The target is the FMN reductase (NADH) NtaB from Actinomycetes.

Target sequence: MSNNSVPGDSQAAPATKVEGPAPTVDPDDMRRTLAGFATGLAVVAAENEGAVVGMPVNSLVSVSLDPPLVSLSFAHTSSTWPLLKRAQRWGISVLSEDAVSVSRDLRRPTTERFSGLDVDVVDGAVFLRGALAKIGVTLQSEIQAGDHTLVLLNVISVERDESSTPLVFYNSKIRTLAA

Starting minibinder sequence: SVEVIFKNVPVYRGLLVLIFLYFLLNKEYMEPGRYIFELKNGDKIIVILTPNGEVIFIIKRKKSSHQ

This is the structural model for those sequences.
Amino acid sequence: MSNNSVPGDSQAAPATKVEGPAPTVDPDDMRRTLAGFATGLAVVAAENEGAVVGMPVNSLVSVSLDPPLVSLSFAHTSSTWPLLKRAQRWGISVLSEDAVSVSRDLRRPTTERFSGLDVDVVDGAVFLRGALAKIGVTLQSEIQAGDHTLVLLNVISVERDESSTPLVFYNSKIRTLAA
Amino acid sequence: SVEVIFKNVPVYRGLLVLIFLYFLLNKEYMEPGRYIFELKNGDKIIVILTPNGEVIFIIKRKKSSHQ
């Protein structure tokens, strides 16, 4: 079943239709080209009406130290952003290689006992245990940017595990840093 | 769209990340829809794969702690 195009109409944009780029920029070419820009990988999550909602993201950017701001980008078609927007606080968990390698190599004892999932909820913000970095945020503002919303986020807490190394997202694959 | 239910899923460290990475890496080969993981401890992980390739997760706990 093919996906149908959604008519573009954004209240934040000054035009009813985004002016197209030059006809020669194919979106798939753009995606392939930008896949060469390595990023970290994070999970943004919050508690909404008693349930945890979240998604992985690779668009996390440090924007400002004073005031302390980061940004994320959400597609207008995102089902997650409207759910996250209802929360007062969000957690951003930067993923470490340990989460993958531990679960693959060292984590498979049948005797290991866990009573619940590896998440912590702090005033509605949701963090993954074992994250390389945890960043607590609140919404500062939204900026309409073509087919995405750029979200500026006030940073209200930070935590870093300096002994961890990151997962890296590159060329549509998950990588780790060389030792 | 589809709805797929996996029952009696064991809970272990890293399960959430493995699920997220699996869907992130394999979404091109999967039908959009809802993928429900019913965990042995009573929790549910619901992964929504949208037609546009967005991976969304929802975690519902069996019973909330009231602390």
């Amino acid at each position: 079943m093919s996906n149908n195009s959604v008519p573009g109409d954004s209240q934040a944009a000054p035009a009813t239709k985004v002016e197209g780029p030059a006809p020669t920029v194919d979106p798939d070419d753009m995606r392939r080209t930008l896949a060469g820009f390595a990023t970290g990988l994070a999970v943004v999550a919050a508690e909404n009406e008693g349930a945890v909602v979240g998604m992985p993201v690779n668009s996390l950017v440090s924007v400002s130290l004073d005031p302390p701001l980061v940004s994320l980008s959400f597609a207008h078609t995102s089902s997650t952003w409207p759910l996250l927007k209802r929360a007062q606080r969000w957690g951003i968990s930067v993923l470490s290689e340990d989460a993958v390698s531990v679960s693959r190599d060292l984590r498979r004892p049948t005797t290991e006992r866990f009573s619940g999932l590896d998440v912590d909820v702090v005033d509605g913000a949701v963090f993954l245990r074992g994250a390389l970095a945890k960043i607590g945020v609140t919404l500062q503002s939204e900026i309409q940017a073509g087919d995405h919303t750029l979200v500026l986020l006030n940073v209200i807490s930070v935590e870093r595990d300096e002994s961890s190394t990151p997962l890296v997202f590159y060329n549509s694959k998950i990588r780790t840093l060389a030792a | 769209s589809v709805e797929v239910i996996f029952k009696n899923v064991p809970v272990y460290r890293g399960l959430l990340v493995l699920i997220f990475l699996y869907f992130l890496l394999n979404k091109e080969y999967m039908e959009p829809g809802r993928y429900i993981f019913e965990l042995k401890n009573g929790d549910k992980i619901i992964v929504i794969l949208t037609p546009n390739g967005e991976v969304i997760f929802i975690i519902k706990r069996k019973k909330s702690s009231h602390q």

Every structure and binding change here comes from computational prediction, not from laboratory measurement.

## L24K

Is it true that L24K boosts the binder's affinity? No, predicted affinity falls sharply. The binder's L24, in its first helix, rests against target L41, and with lysine there the binder cannot be placed reliably. A charge is probably costly at this hydrophobic contact. The starting design remains the parent, the best design so far.

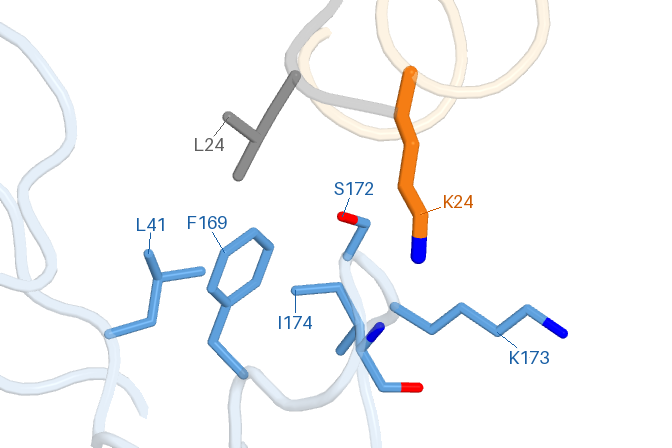
L24K is overlaid on the parent's pose near target L41 and I174, with the old side chain gray, the new one orange and target residues blue. Here and below, any dashes link polar atoms that lie close in one sampled model; the discussion ignores those that don't recur across predictions.

## E54R

Suppose the binder carries E54R: what happens to binding? It is expected to weaken greatly. From the binder's fourth strand, E54 hydrogen-bonds to target S78, T80 and the backbone of S79. The variant has no dependable pose, plausibly because this site needs a hydrogen-bond acceptor and arginine is a bulky donor.

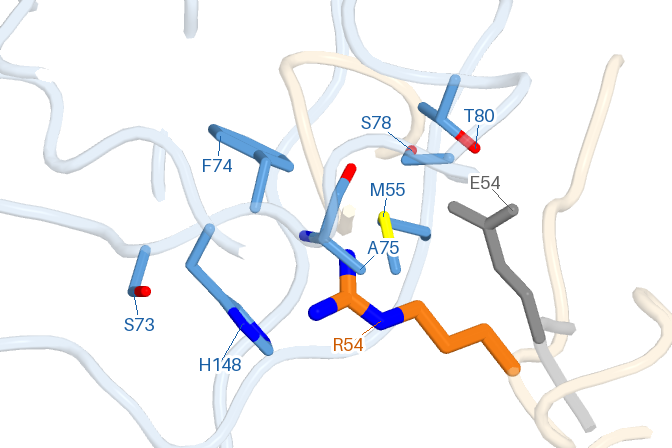
E54R is overlaid on the parent's pose beside target M55, S78 and T80.

## P51E

Where does P51E land relative to the parent? About level, in the prediction. Neither proline nor glutamate keeps a steady hold on the target from this binder loop. A new contact between binder F20 and target P56 brings no clear benefit.

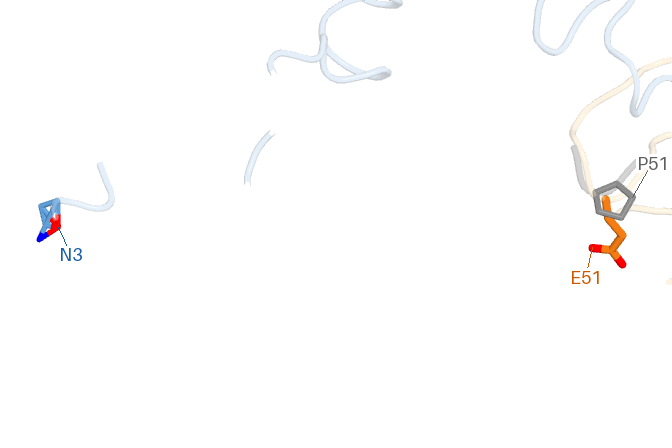
P51E is shown with target N3.

## I58M

Is I58M predicted to bind more strongly? No, it appears comparable. In the binder's fourth strand, I58 only grazes target A51, V52 and V53, while methionine settles against V53. Elsewhere, added packing on target G116 and P56 may be offset by the loss of binder N41's hydrogen bond to the target S115 backbone.

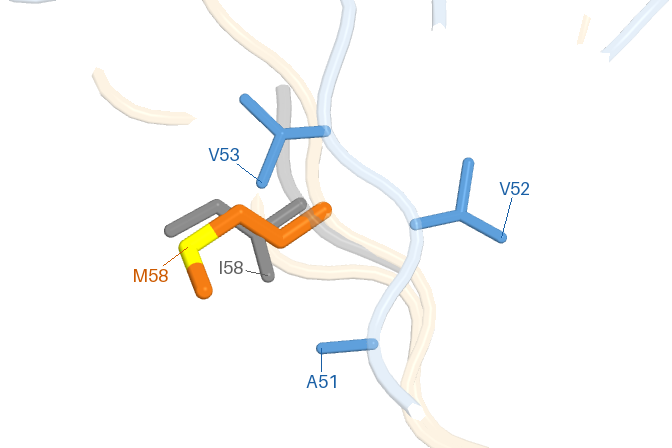
I58M is shown beside target A51, V52 and V53.

## N52E

Does N52E sacrifice binding strength? No, predicted strength is preserved. The binder's loop residue N52 hydrogen-bonds to target T77, which the longer glutamate merely brushes. That bond seems dispensable.

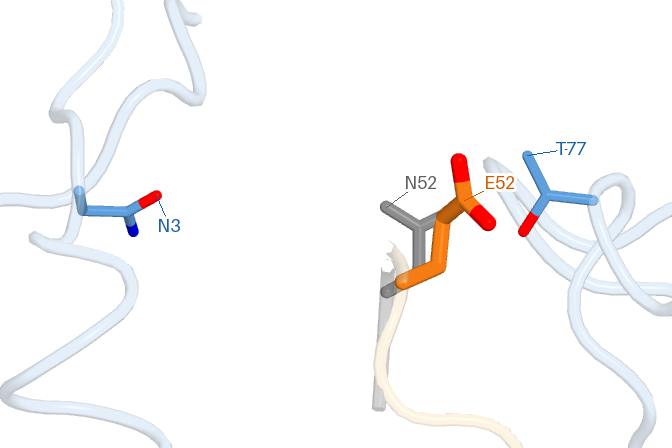
N52E is shown with target N3 and T77.

## F20Y and E54I

What verdict do F20Y and E54I earn together? Strongly unfavourable, with a large drop in predicted binding. In the parent, helix residue F20 leans on target V43 and E54 bonds to target S78 through T80; the variant has no trustworthy pose. Isoleucine cannot make those bonds, and tyrosine adds a hydroxyl at a nonpolar contact, but their effects cannot be separated here.

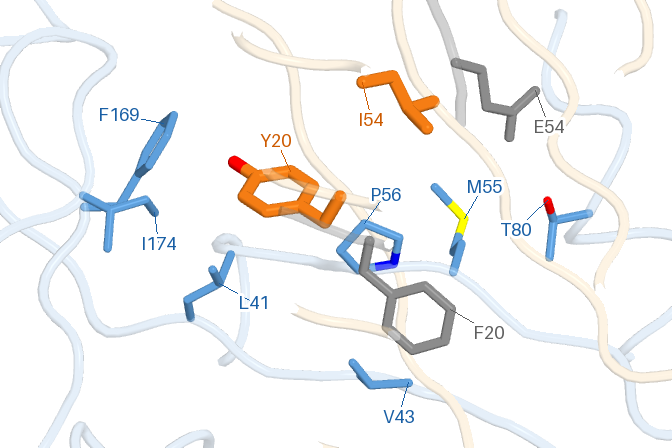
F20Y and E54I are overlaid on the parent's pose near target V43, M55, P56 and T80.

## F57Q

Is it true that F57Q raises affinity? No, computed affinity goes down. The binder's F57 covers target V43, G54 and M55 and pairs its backbone with G54. With glutamine the placement becomes uncertain. Glutamine could offer the same backbone bond, so the missing aromatic ring is the likelier cause.

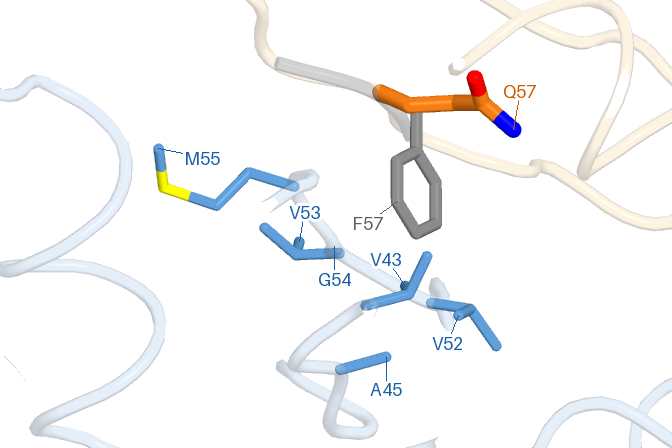
F57Q is shown among target V43, G54 and M55.

## E54L and I59Q

Suppose E54L and I59Q go in together: how does binding respond? It is predicted to weaken severely, leaving no convincing pose. Leucine lacks E54's hydrogen-bonding carboxylate, while glutamine makes the binder polar where I59, also in the fourth strand, nestles against target V52 and L117. Either replacement, or both, could be responsible.

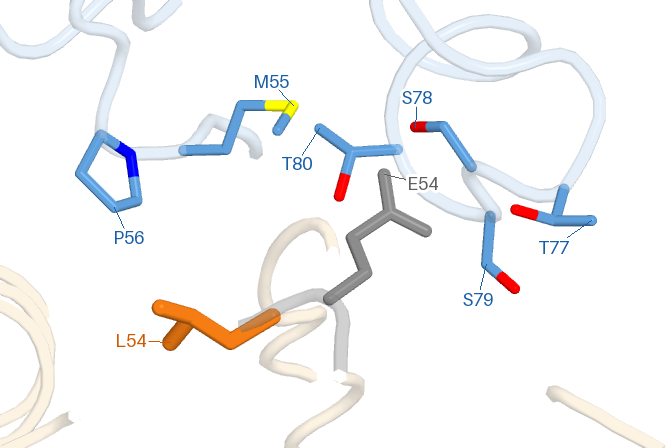
E54L is shown with target M55, S78, S79 and T80.

## I58N

Where does I58N rank against the parent? Below it in predicted binding. Binder I58 only skims target A51 through V53, so its contacts hardly explain why the pose becomes unreliable. Since methionine is tolerated, this strand position may need hydrophobic character, or asparagine may suit a strand poorly.

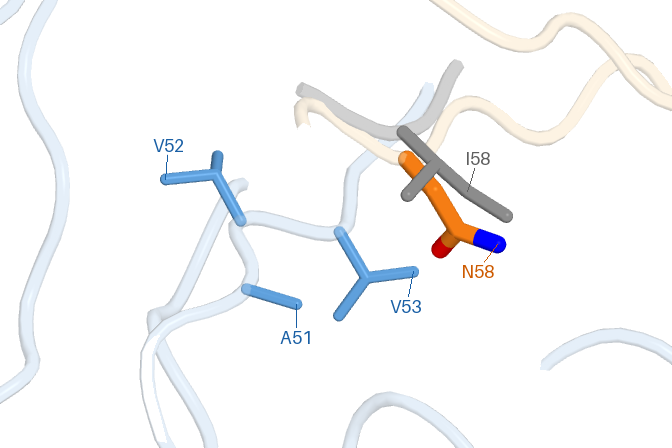
I58N is shown next to target A51, V52 and V53.

## Y12R

Is Y12R predicted to bind more strongly? Yes, it appears to. The binder's loop residue Y12 scarcely reaches target R108, whereas arginine lies against T110. Binder V11 and V55 also pick up contacts with target F114 and P56, respectively. The flexible side chain may let the loop seat more closely, and this variant becomes the parent.

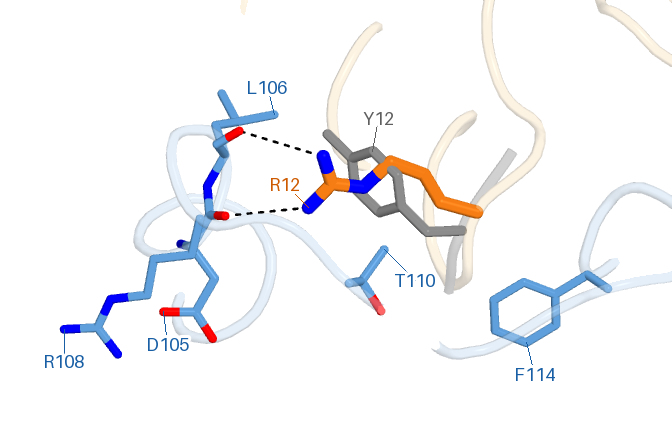
Y12R is shown near target R108, T110 and F114.

## R13L

Does R13L give up binding strength? Yes, the modelled binding is weaker. In the same binder loop, R13 rests on target F114, while leucine turns to V102 and E112. Binder V11 loses its contact with target F114, and binder L39 with target L117, suggesting that the disturbance spreads beyond one side chain.

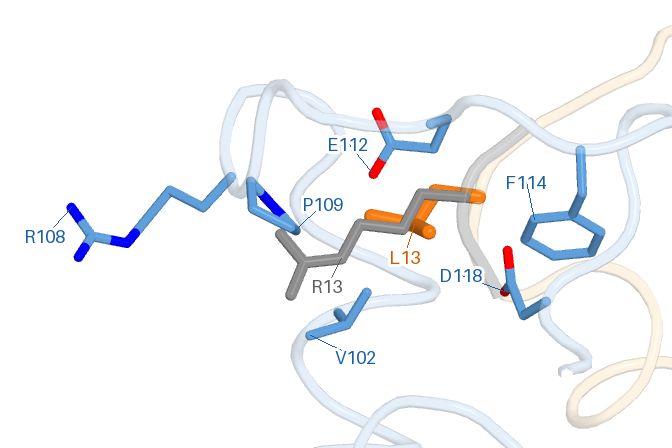
R13L is shown with target V102, E112 and F114.

## N52Q and E54N

What is the verdict on N52Q with E54N? Unfavourable, as predicted binding declines. Binder Q52 touches target T77 without the former hydrogen bond. Binder N54 bonds to T77, giving up glutamate's bonds to target S78 through T80 and its packing on M55. Position 52 tolerates glutamate, so E54N is the likelier cause, though it is not isolated.

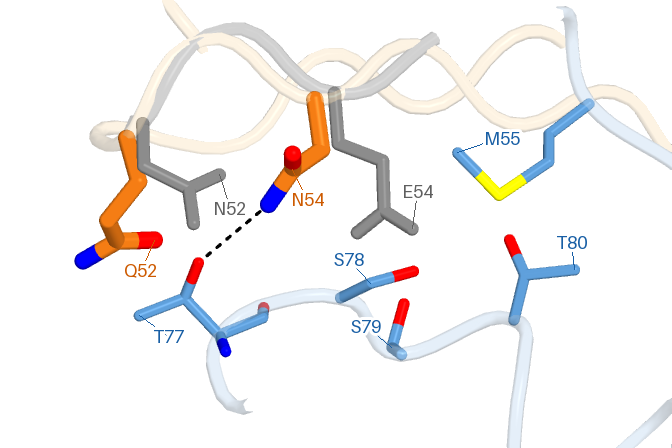
N52Q and E54N are shown beside target M55 and T77 through T80.

## I56E

Is it true that I56E increases affinity? Yes, predicted affinity rises by a wide margin. In the binder's fourth strand, I56 simply presses against target S79 and T80. Glutamate extends that packing to M55 and S78, and hydrogen-bonds to the S78, S79 and T80 side chains and the S79 and T80 backbone.

Here a target loop runs into a helix, presenting hydroxyls and backbone NH groups that probably suit a carboxylate much better than a hydrocarbon. Binder E54 gives up its target M55 contact and S78 bond, while binder L24 gains target P56. The parent now carries Y12R and I56E.

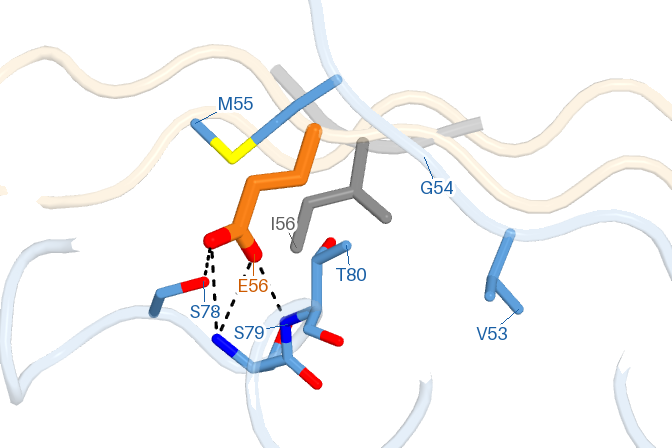
I56E is shown with target M55, S78, S79 and T80.

## N52D

Suppose N52D is added: what becomes of binding? Little change is expected. Aspartate resembles asparagine in size and keeps the binder loop's hydrogen bond to target T77. Binder E56 loses a bond to target T80 at no evident cost, and the parent stays as it is.

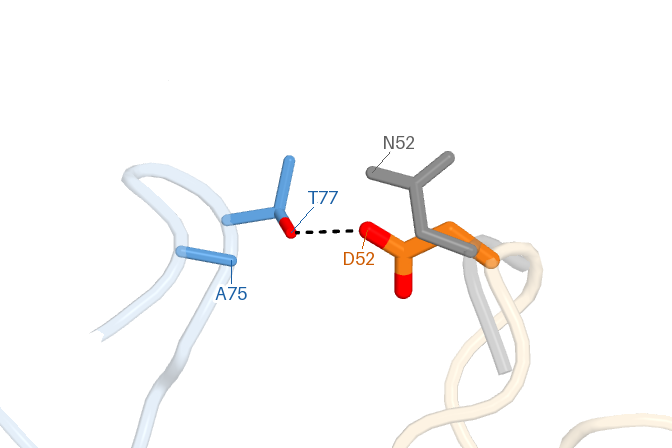
N52D is shown near target A75 and T77.

## V17A

Where does V17A stand beside the parent? On par, as computed. Both side chains reach target A99 from the binder's first helix, so valine's extra bulk seems unnecessary. Binder R12 also gains a contact with target L106.

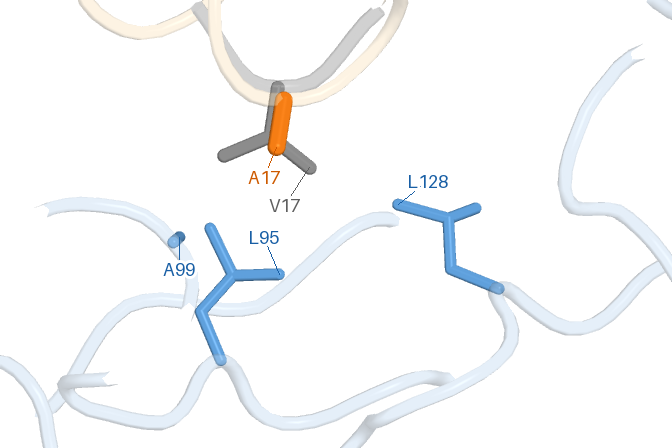
V17A is shown with target L95, A99 and L128.

## L21Y

Is L21Y predicted to bind more tightly? No, it looks much the same. At this binder helix position, tyrosine meets target V100, L167 and I174 just as leucine does. The patch apparently has room for a ring without rewarding it.

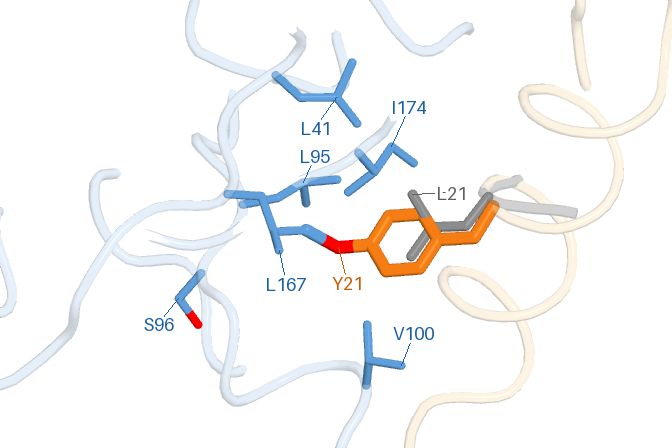
L21Y is shown among target V100, L167 and I174.

## R61M

Does R61M cost binding strength? No, predicted strength holds. In the parent, loop residue R61 makes only glancing contact with target G50, and methionine is similarly loose against target V52 and V119. Neither seems to contribute much.

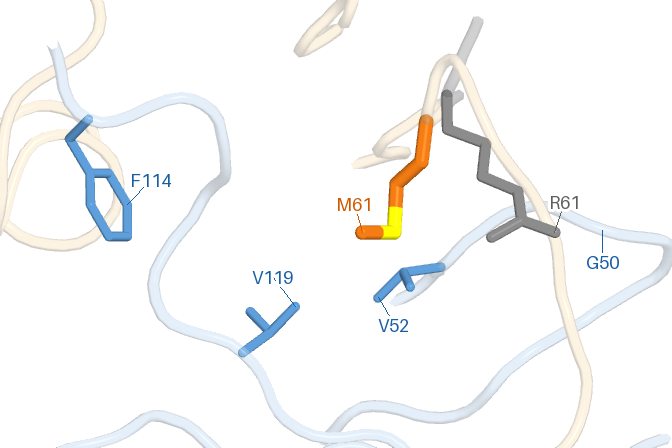
R61M is shown near target G50, V52 and V119.

## L18D and L25E

What verdict fits L18D with L25E? Favourable, because predicted binding improves. Both sit in the binder's first helix. L18 has no lasting target contact in the parent, but aspartate hydrogen-bonds to the target S101 backbone. Binder L25 lies against target K173 and I174; glutamate keeps the I174 packing, bonds to its backbone and forms a salt bridge with target R104.

Both acids appear to find polar partners that leucine cannot use, though neither can be credited alone. The pair is carried forward.

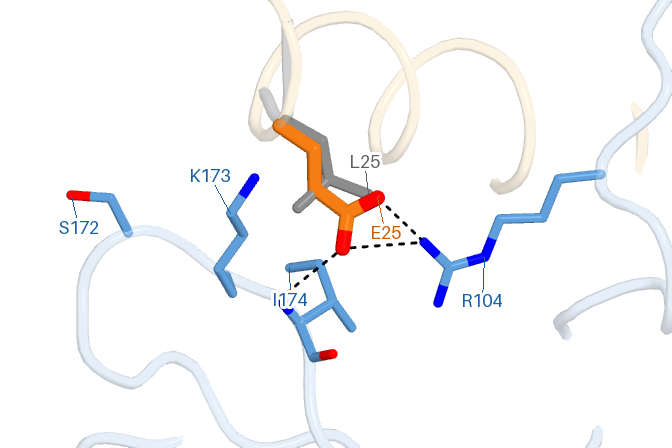
L25E is shown with target R104, K173 and I174.

## What this target wants

The best design overall combines Y12R, L18D, L25E and I56E. It ranks far above the start, with a confidently predicted interface.

Final sequence: SVEVIFKNVPVRRGLLVDIFLYFLENKEYMEPGRYIFELKNGDKIIVILTPNGEVEFIIKRKKSSHQ

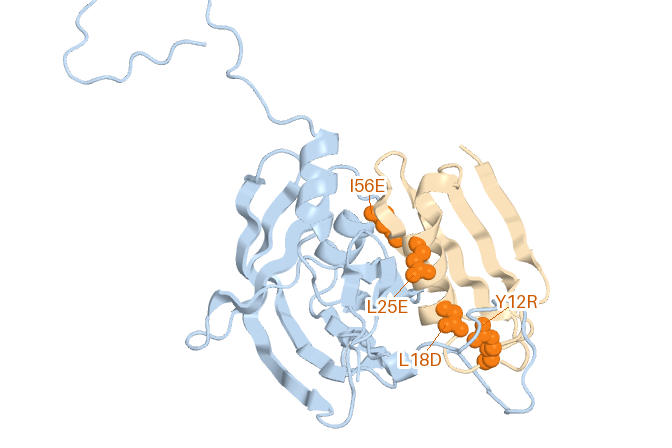
The final complex shows the target in pale blue and the binder in pale orange, with side chains that differ from the start as orange spheres.

The predictions favour a binder strand that pairs with the target backbone at V52 and G54, with an aromatic ring at binder position 57 and hydrophobic side chains at 58 and probably 59. The largest gain comes from glutamate at 56, facing target S78 through T80. Glutamate at 54 is also worth keeping: every variant that replaces it fares worse, though only E54R is tested alone and none includes E56.

Along the binder's helix, the predictions favour nonpolar packing by F20, L21 and L24, flanked by acids at 18 and 25 that reach target S101 and R104. In the preceding loop, they favour arginines at 12 and 13, near target F114. Binder positions 17, 21, 51, 52 and 61 accept the replacements tried without clear gain. The choices to avoid are a positive charge at 24 or 54, a polar amide at 57 or 58, and leucine at 13.